# Fitting a minibinder to a DUF4760 domain-containing protein

The surface covered by the binder was a largely helical face of a DUF4760 domain-containing protein from Burkholderiaceae, where hydrophobic side chains lay among acidic ones. The 70-residue binder set two helices and their connecting loop against it. All structures and binding effects described here were computed, and none was measured.

Target sequence: MQVGAAALSPIIAVVGGWIAWQQVRINRNKLKLDRFDKRFAVHEAAMTFAASVVVNGDLSLTALDEFLAQTRGARFLVSKAVADYLEELHLNAVKFRAVRRSLERVSIPDQERTEYGDRLTEMTEWFQKQLDVIPEKFAPFLSVDDI

Starting binder: SEAEKKLLEAQIKLIEKAIKQYEKQLKKYLKDGDEHLSHYEKARPIAKFTTFRAKALRQIRKLKRELRQL

Predicted complex (target, then binder):
Amino acid sequence: MQVGAAALSPIIAVVGGWIAWQQVRINRNKLKLDRFDKRFAVHEAAMTFAASVVVNGDLSLTALDEFLAQTRGARFLVSKAVADYLEELHLNAVKFRAVRRSLERVSIPDQERTEYGDRLTEMTEWFQKQLDVIPEKFAPFLSVDDI
Amino acid sequence: SEAEKKLLEAQIKLIEKAIKQYEKQLKKYLKDGDEHLSHYEKARPIAKFTTFRAKALRQIRKLKRELRQL
């Protein structure tokens, strides 16, 4: 009578071990997806920020604050190199806003207006080029193989 | 003025380039992740691009209208 129960006990242990192992795999996959989702959100914040500068030709203080909030923790979540790049993006956005406000002065000589306009165009083009740079900076952290 | 006209023309061209660049990067992401991305991981970036494209096209129309009034 006990021989059948003794044979089933090793089988139950193997099944239980397999189930536990599958649960570990499921939990690991969920953590990888959560990390991917958070990294992708930082990437999207940077893309949206750069694209909005190009589309709007302007930049509010609220948009600057939102960008900083949305990219907080990139040093830990992604890398120091990506975080440093995001700081460069922010610095250029601050400079862009300063040039934009100078162009908006009520009384500005025509030569000065042309110079600020050309400067603004150069900076806008820099942001437009970042739409290719941002994905390349994030690629190592958004690769399917690295999830 | 001529400076304003030049600025508007440049902005329109750069917005058009931005739409193409964003779309290119989205297509690359979807292609590279085709076998491993969930429906959610694909749908979210598509929705973001769709919203961006709509806003960008509206802005281009606005800028073209302003350009005609110069």

Each round made substitutions in the working design, the best binder so far, and was compared with it.

## Round 1

With A3Y, L14H and D32V, predicted affinity fell sharply. Tyr3 formed hydrogen bonds to the target's Thr114 and Asp118, but His14 lacked leucine's contact with target Gln128, and Val32 only grazed target Val144. The binder shifted, losing the hydrogen bond from its Gln59 to the target's Val55 backbone. The new bonds apparently could not compensate, and the starting design was kept.

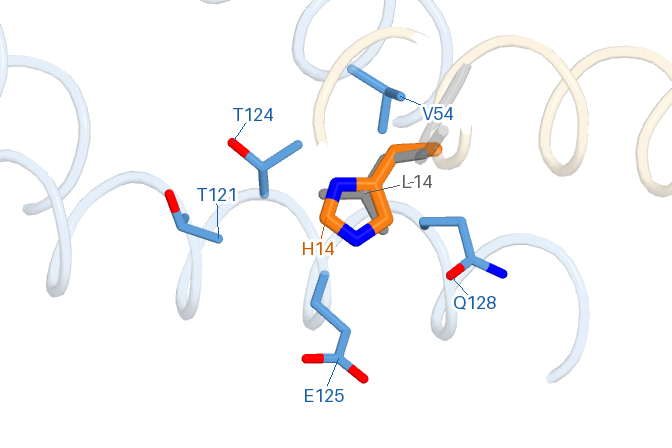
L14H is shown near target Thr124, Glu125 and Gln128, with the old side chain gray, the new one orange and target residues blue. These views use one predicted model apiece and draw its polar contacts as dashes; the text goes by what most predictions agree on, which may be fewer bonds.

## Round 2

The combination of Q11R, Y29F and H36W ranked higher and became the working design. Arg11 retained glutamine's hydrogen bond to the target's Val55 backbone and also reached that of Asn56, although binder Gln59 lost its bond. Phe29 stayed against target Phe40. In the loop, histidine had rested on target Val144, whereas the larger Trp36 also covered Phe36 and Ile147. Burying this hydrophobic patch plausibly contributed.

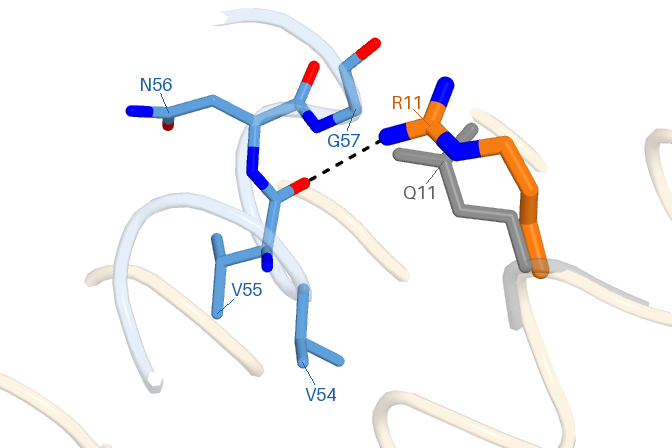
Q11R is shown beside target Val55 and Asn56.

## Round 3

Together, L7Y and Q21I were predicted to boost binding, and both were carried forward. Tyr7 lay on target Gly117, as leucine had. Ile21 gave up glutamine's hydrogen bonds to target Gln128 and Asp132 but still packed against them and Leu131, suggesting that nonpolar contact sufficed here. Binder Leu14 traded packing on Gln128 for a backbone hydrogen bond, while Arg11 lost its bond to target Asn56.

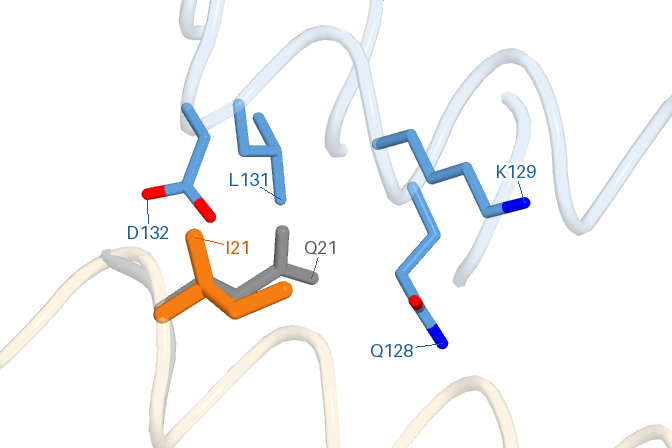
Q21I is shown with target Gln128, Leu131 and Asp132.

## Round 4

A10V and K24I made the modelled interaction much weaker, and neither was kept. Valine pressed more fully on target Thr121 than alanine had, but Ile24 could not replace lysine's salt bridge to target Asp132. The bridge between binder Lys6 and target Asp118 also vanished, as did Tyr7's contact with target Gly117. Lost charge pairing, crowding at position 10, or both may have been responsible.

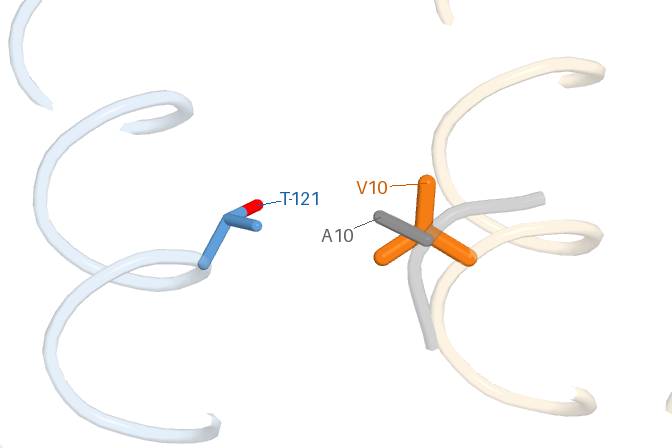
A10V is shown next to target Thr121.

## Round 5

The variant carrying L37N, F52M and A56V ranked far lower and was set aside. It could not be placed reliably on the target. Previously, Leu37 had contacted target Phe36, Phe52 had covered target Ala51 and Val55, and Ala56 had just reached Val55. A polar amide and a flexible methionine may have been poor replacements on these hydrophobic surfaces.

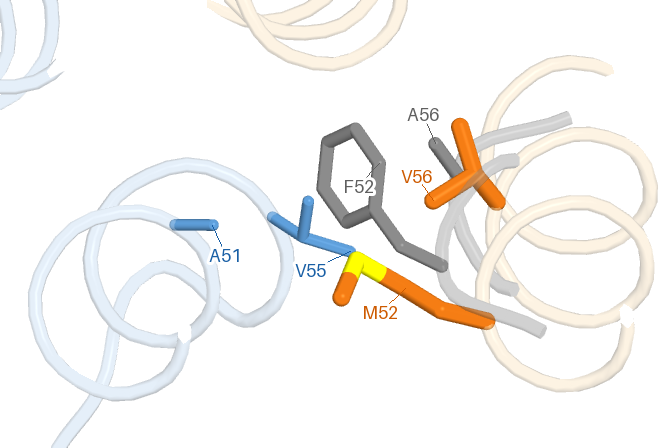
F52M and A56V are shown with target Ala51 and Val55.

## Round 6

A10W, K24Y and P45K were computed to be strongly unfavorable as a set, so the working design stood. No trustworthy binding arrangement emerged. Tryptophan added bulk where alanine had skimmed target Thr121, tyrosine removed the charge paired with target Asp132, and lysine replaced a proline resting on target Phe40. Any of these could have disrupted the fit.

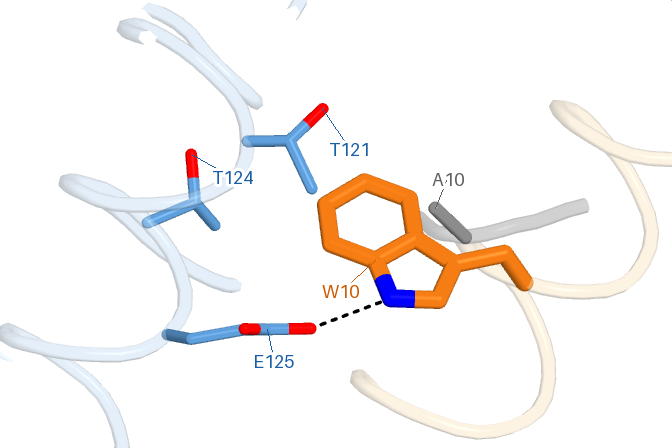
A10W is shown near target Thr121, Thr124 and Glu125.

## Round 7

After R11E, L14E and L37I, predicted affinity fell steeply, and the variant was dropped. Its position on the target was uncertain. Glutamate could not donate the hydrogen bond that Arg11 had made to the target's Val55 backbone, and replacing Leu14 risked repulsion from target Glu125. These seemed likelier causes than the milder change at binder position 37, beside target Phe36.

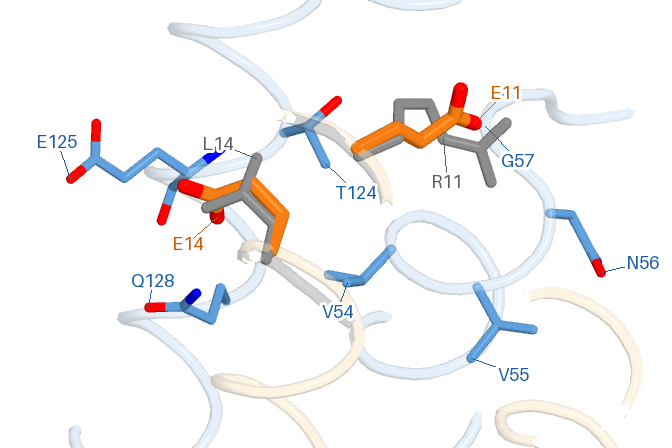
L14E and R11E are overlaid on the earlier complex near target Val55, Thr124 and Glu125.

## Round 8

K17T, K48Y and K62E left the ranking essentially unchanged and were not adopted. Thr17 and Tyr48 packed against target Gln128 and Glu44, respectively, as the lysines had, while binder position 62 stayed clear of the target. None of these lysines had formed a salt bridge across the interface, which may explain the tolerance.

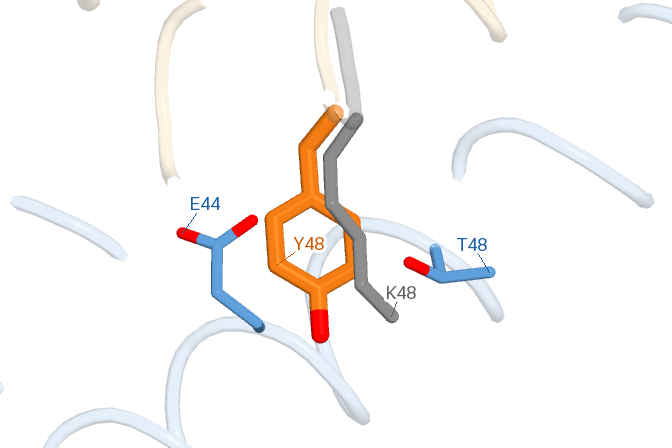
K48Y is shown with target Glu44 and Thr48.

## Round 9

I21E, A56E and Q59K were predicted to diminish binding greatly and were discarded. The binder settled in a different arrangement. Glu21 lay by target Phe36, Ser143 and Val144, far from isoleucine's site, while Glu56 and Lys59 left target Val55 for the region of Glu44. A carboxylate at position 21 would have faced target Asp132 in the old arrangement, so repulsion may have encouraged the move.

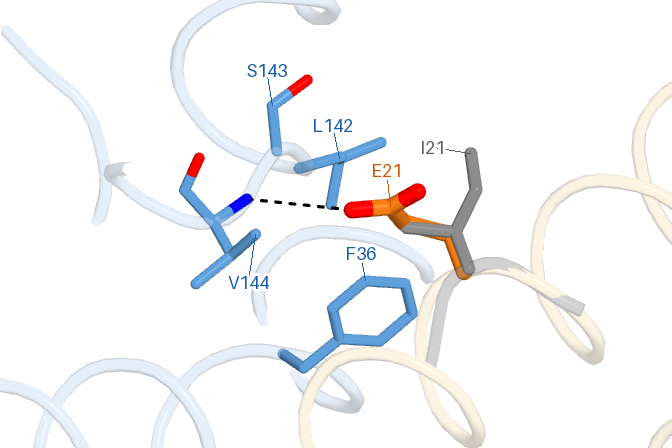
I21E is shown near target Phe36, Ser143 and Val144, with the two binders superimposed.

## Round 10

With A3Q, K24Q and F52L, the modelled interaction became far weaker, and the working design was retained. The variant had no dependable placement. Ala3 had only brushed target Thr114, so the likelier losses were Lys24's charge beside target Asp132 and Phe52's broad ring over target Ala51 and Val55.

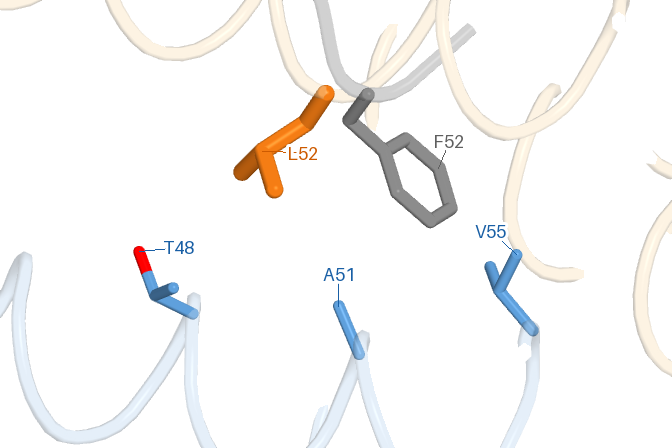
F52L is shown with target Thr48, Ala51 and Val55.

## Round 11

Predicted affinity rose with I21V, H39D and E41Q, giving a new working design. Val21 kept isoleucine's packing on target Leu131 and Asp132 but no longer reached Gln128. Binder position 39 made no lasting contact before or after. Glu41 had sat near the like charge of target Asp37, whereas neutral Gln41 packed on target Phe36. Relief of that repulsion was a plausible, though unisolated, cause.

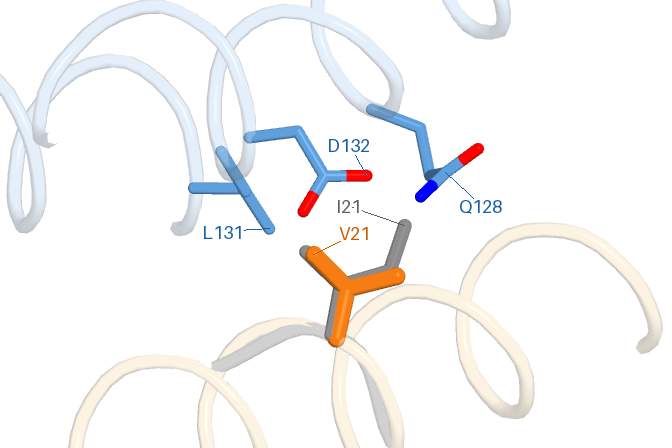
I21V is shown with target Gln128, Leu131 and Asp132.

## Round 12

The set L14Y, K17H and Q25K ranked lower and was not kept. The binder docked differently: position 14 moved from target Thr124 and Glu125 to Phe40 and His43, and position 17 lost target Gln128. Lys25 formed a salt bridge with target Asp146, where glutamine had hydrogen-bonded to Asp132. The new contacts appeared not to repay those surrendered.

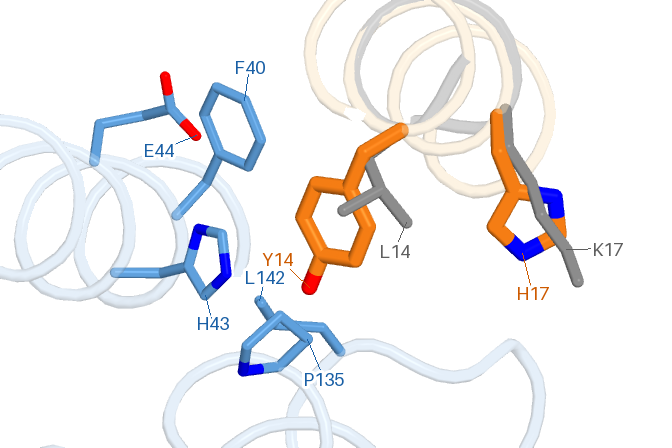
L14Y and K17H are shown with target Phe40, His43 and Pro135, with the two binders superimposed.

## Round 13

L14H, I15Q and F52I proved highly unfavorable in the computation and were rejected. Leu14 had packed on target Thr124 and Glu125, Ile15 on target Val54 and Val55, and Phe52 on target Ala51 and Val55. None of their replacements held a steady contact. The binder shifted and its Lys6 and Lys24 salt bridges broke, suggesting that hydrophobic packing had helped align them.

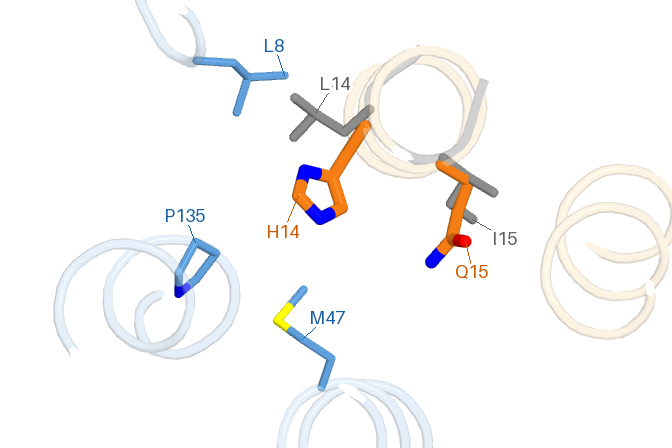
L14H and I15Q are shown with target Met47 and Pro135, with the two binders superimposed.

## Round 14

Pairing R11Q with I15M lowered predicted affinity markedly, so neither was adopted. Gln11 lost the bond to the target's Val55 backbone and only brushed Thr121 and Thr124, while Met15 preserved packing on target Val54 and Val55. Glutamine had made that bond in the starting design, so its behavior probably depended on its neighbors.

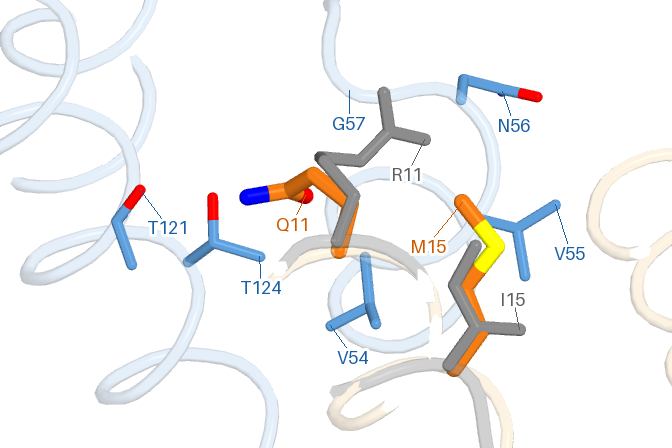
R11Q and I15M are shown with target Val54, Val55, Thr121 and Thr124.

## Round 15

V21H and Q41R were computed to be roughly neutral, and the working design remained. His21 exchanged valine's contact with target Leu131 for a hydrogen bond to Asp132. Arg41 stayed on target Phe36 and added contact with Leu33 and a salt bridge to Asp37. The cost of shedding water from these polar groups may have offset their new bonds.

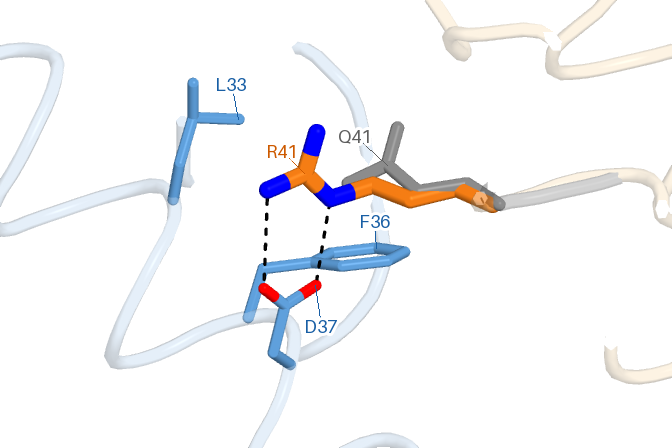
Q41R is shown with target Leu33, Phe36 and Asp37.

## Round 16

The variant with R11D and Y22R ranked much lower and was not retained. No reliable complex was obtained. Aspartate could not supply Arg11's hydrogen bond to the target's Val55 backbone, and arginine put a charge where Tyr22 had covered target Met47 and Ala51. Either mismatch could account for the result.

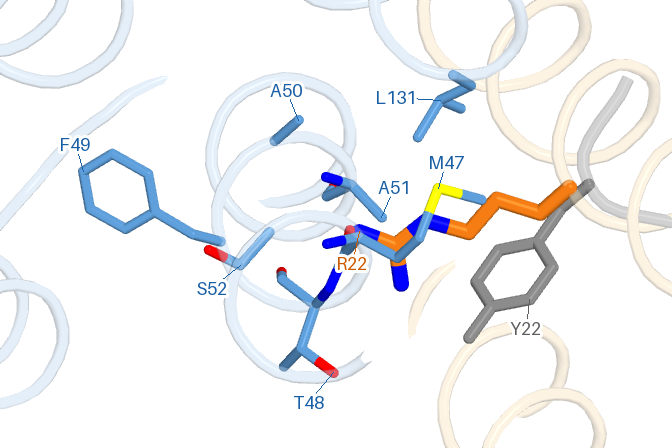
Y22R is overlaid on the earlier complex near target Met47, Ala51 and Leu131.

## The final design

The best design came from round 11 and ranked far above the start, with a confidently predicted interface. It carried L7Y, Q11R, Q21V, Y29F, H36W, H39D and E41Q.

Final binder: SEAEKKYLEARIKLIEKAIKVYEKQLKKFLKDGDEWLSDYQKARPIAKFTTFRAKALRQIRKLKRELRQL

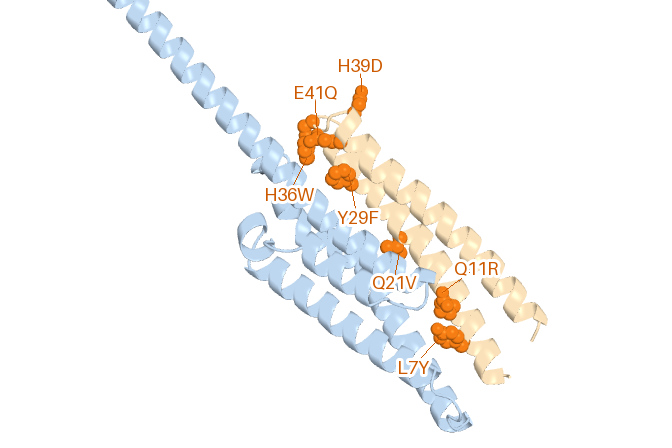
The whole final complex is shown with the target pale blue, the binder pale orange and the side chains that differ from the start as orange spheres.

## What the target wants

Because substitutions were always combined, these preferences are inferences. The predictions favor hydrophobic coverage of two target patches. Binder Ile15, Tyr22 and Phe52 covered the one formed by Met47, Ala51, Val54 and Val55. Binder Phe29, Trp36, Leu37 and Pro45 covered the one formed by Phe36, Phe40, Val144 and Ile147.

Along the binder's first helix, the predictions favor Tyr7 over target Gly117, a small residue at position 10, and Leu14 against target Thr124 and Glu125. Position 21, beside target Leu131, suited a compact nonpolar residue, though histidine was tolerated. The favored polar anchors were binder Arg11 at the target's Val55 backbone, Lys6 at target Asp118, and Lys24 and Gln25 at target Asp132. Position 41, near target Asp37, accepted a neutral or positive side chain.

The predictions disfavor acidic residues at binder positions 11, 14, 21 and 41, and every variant that replaced Ala10, Leu14, Ile15, Lys24 or Phe52 ranked lower.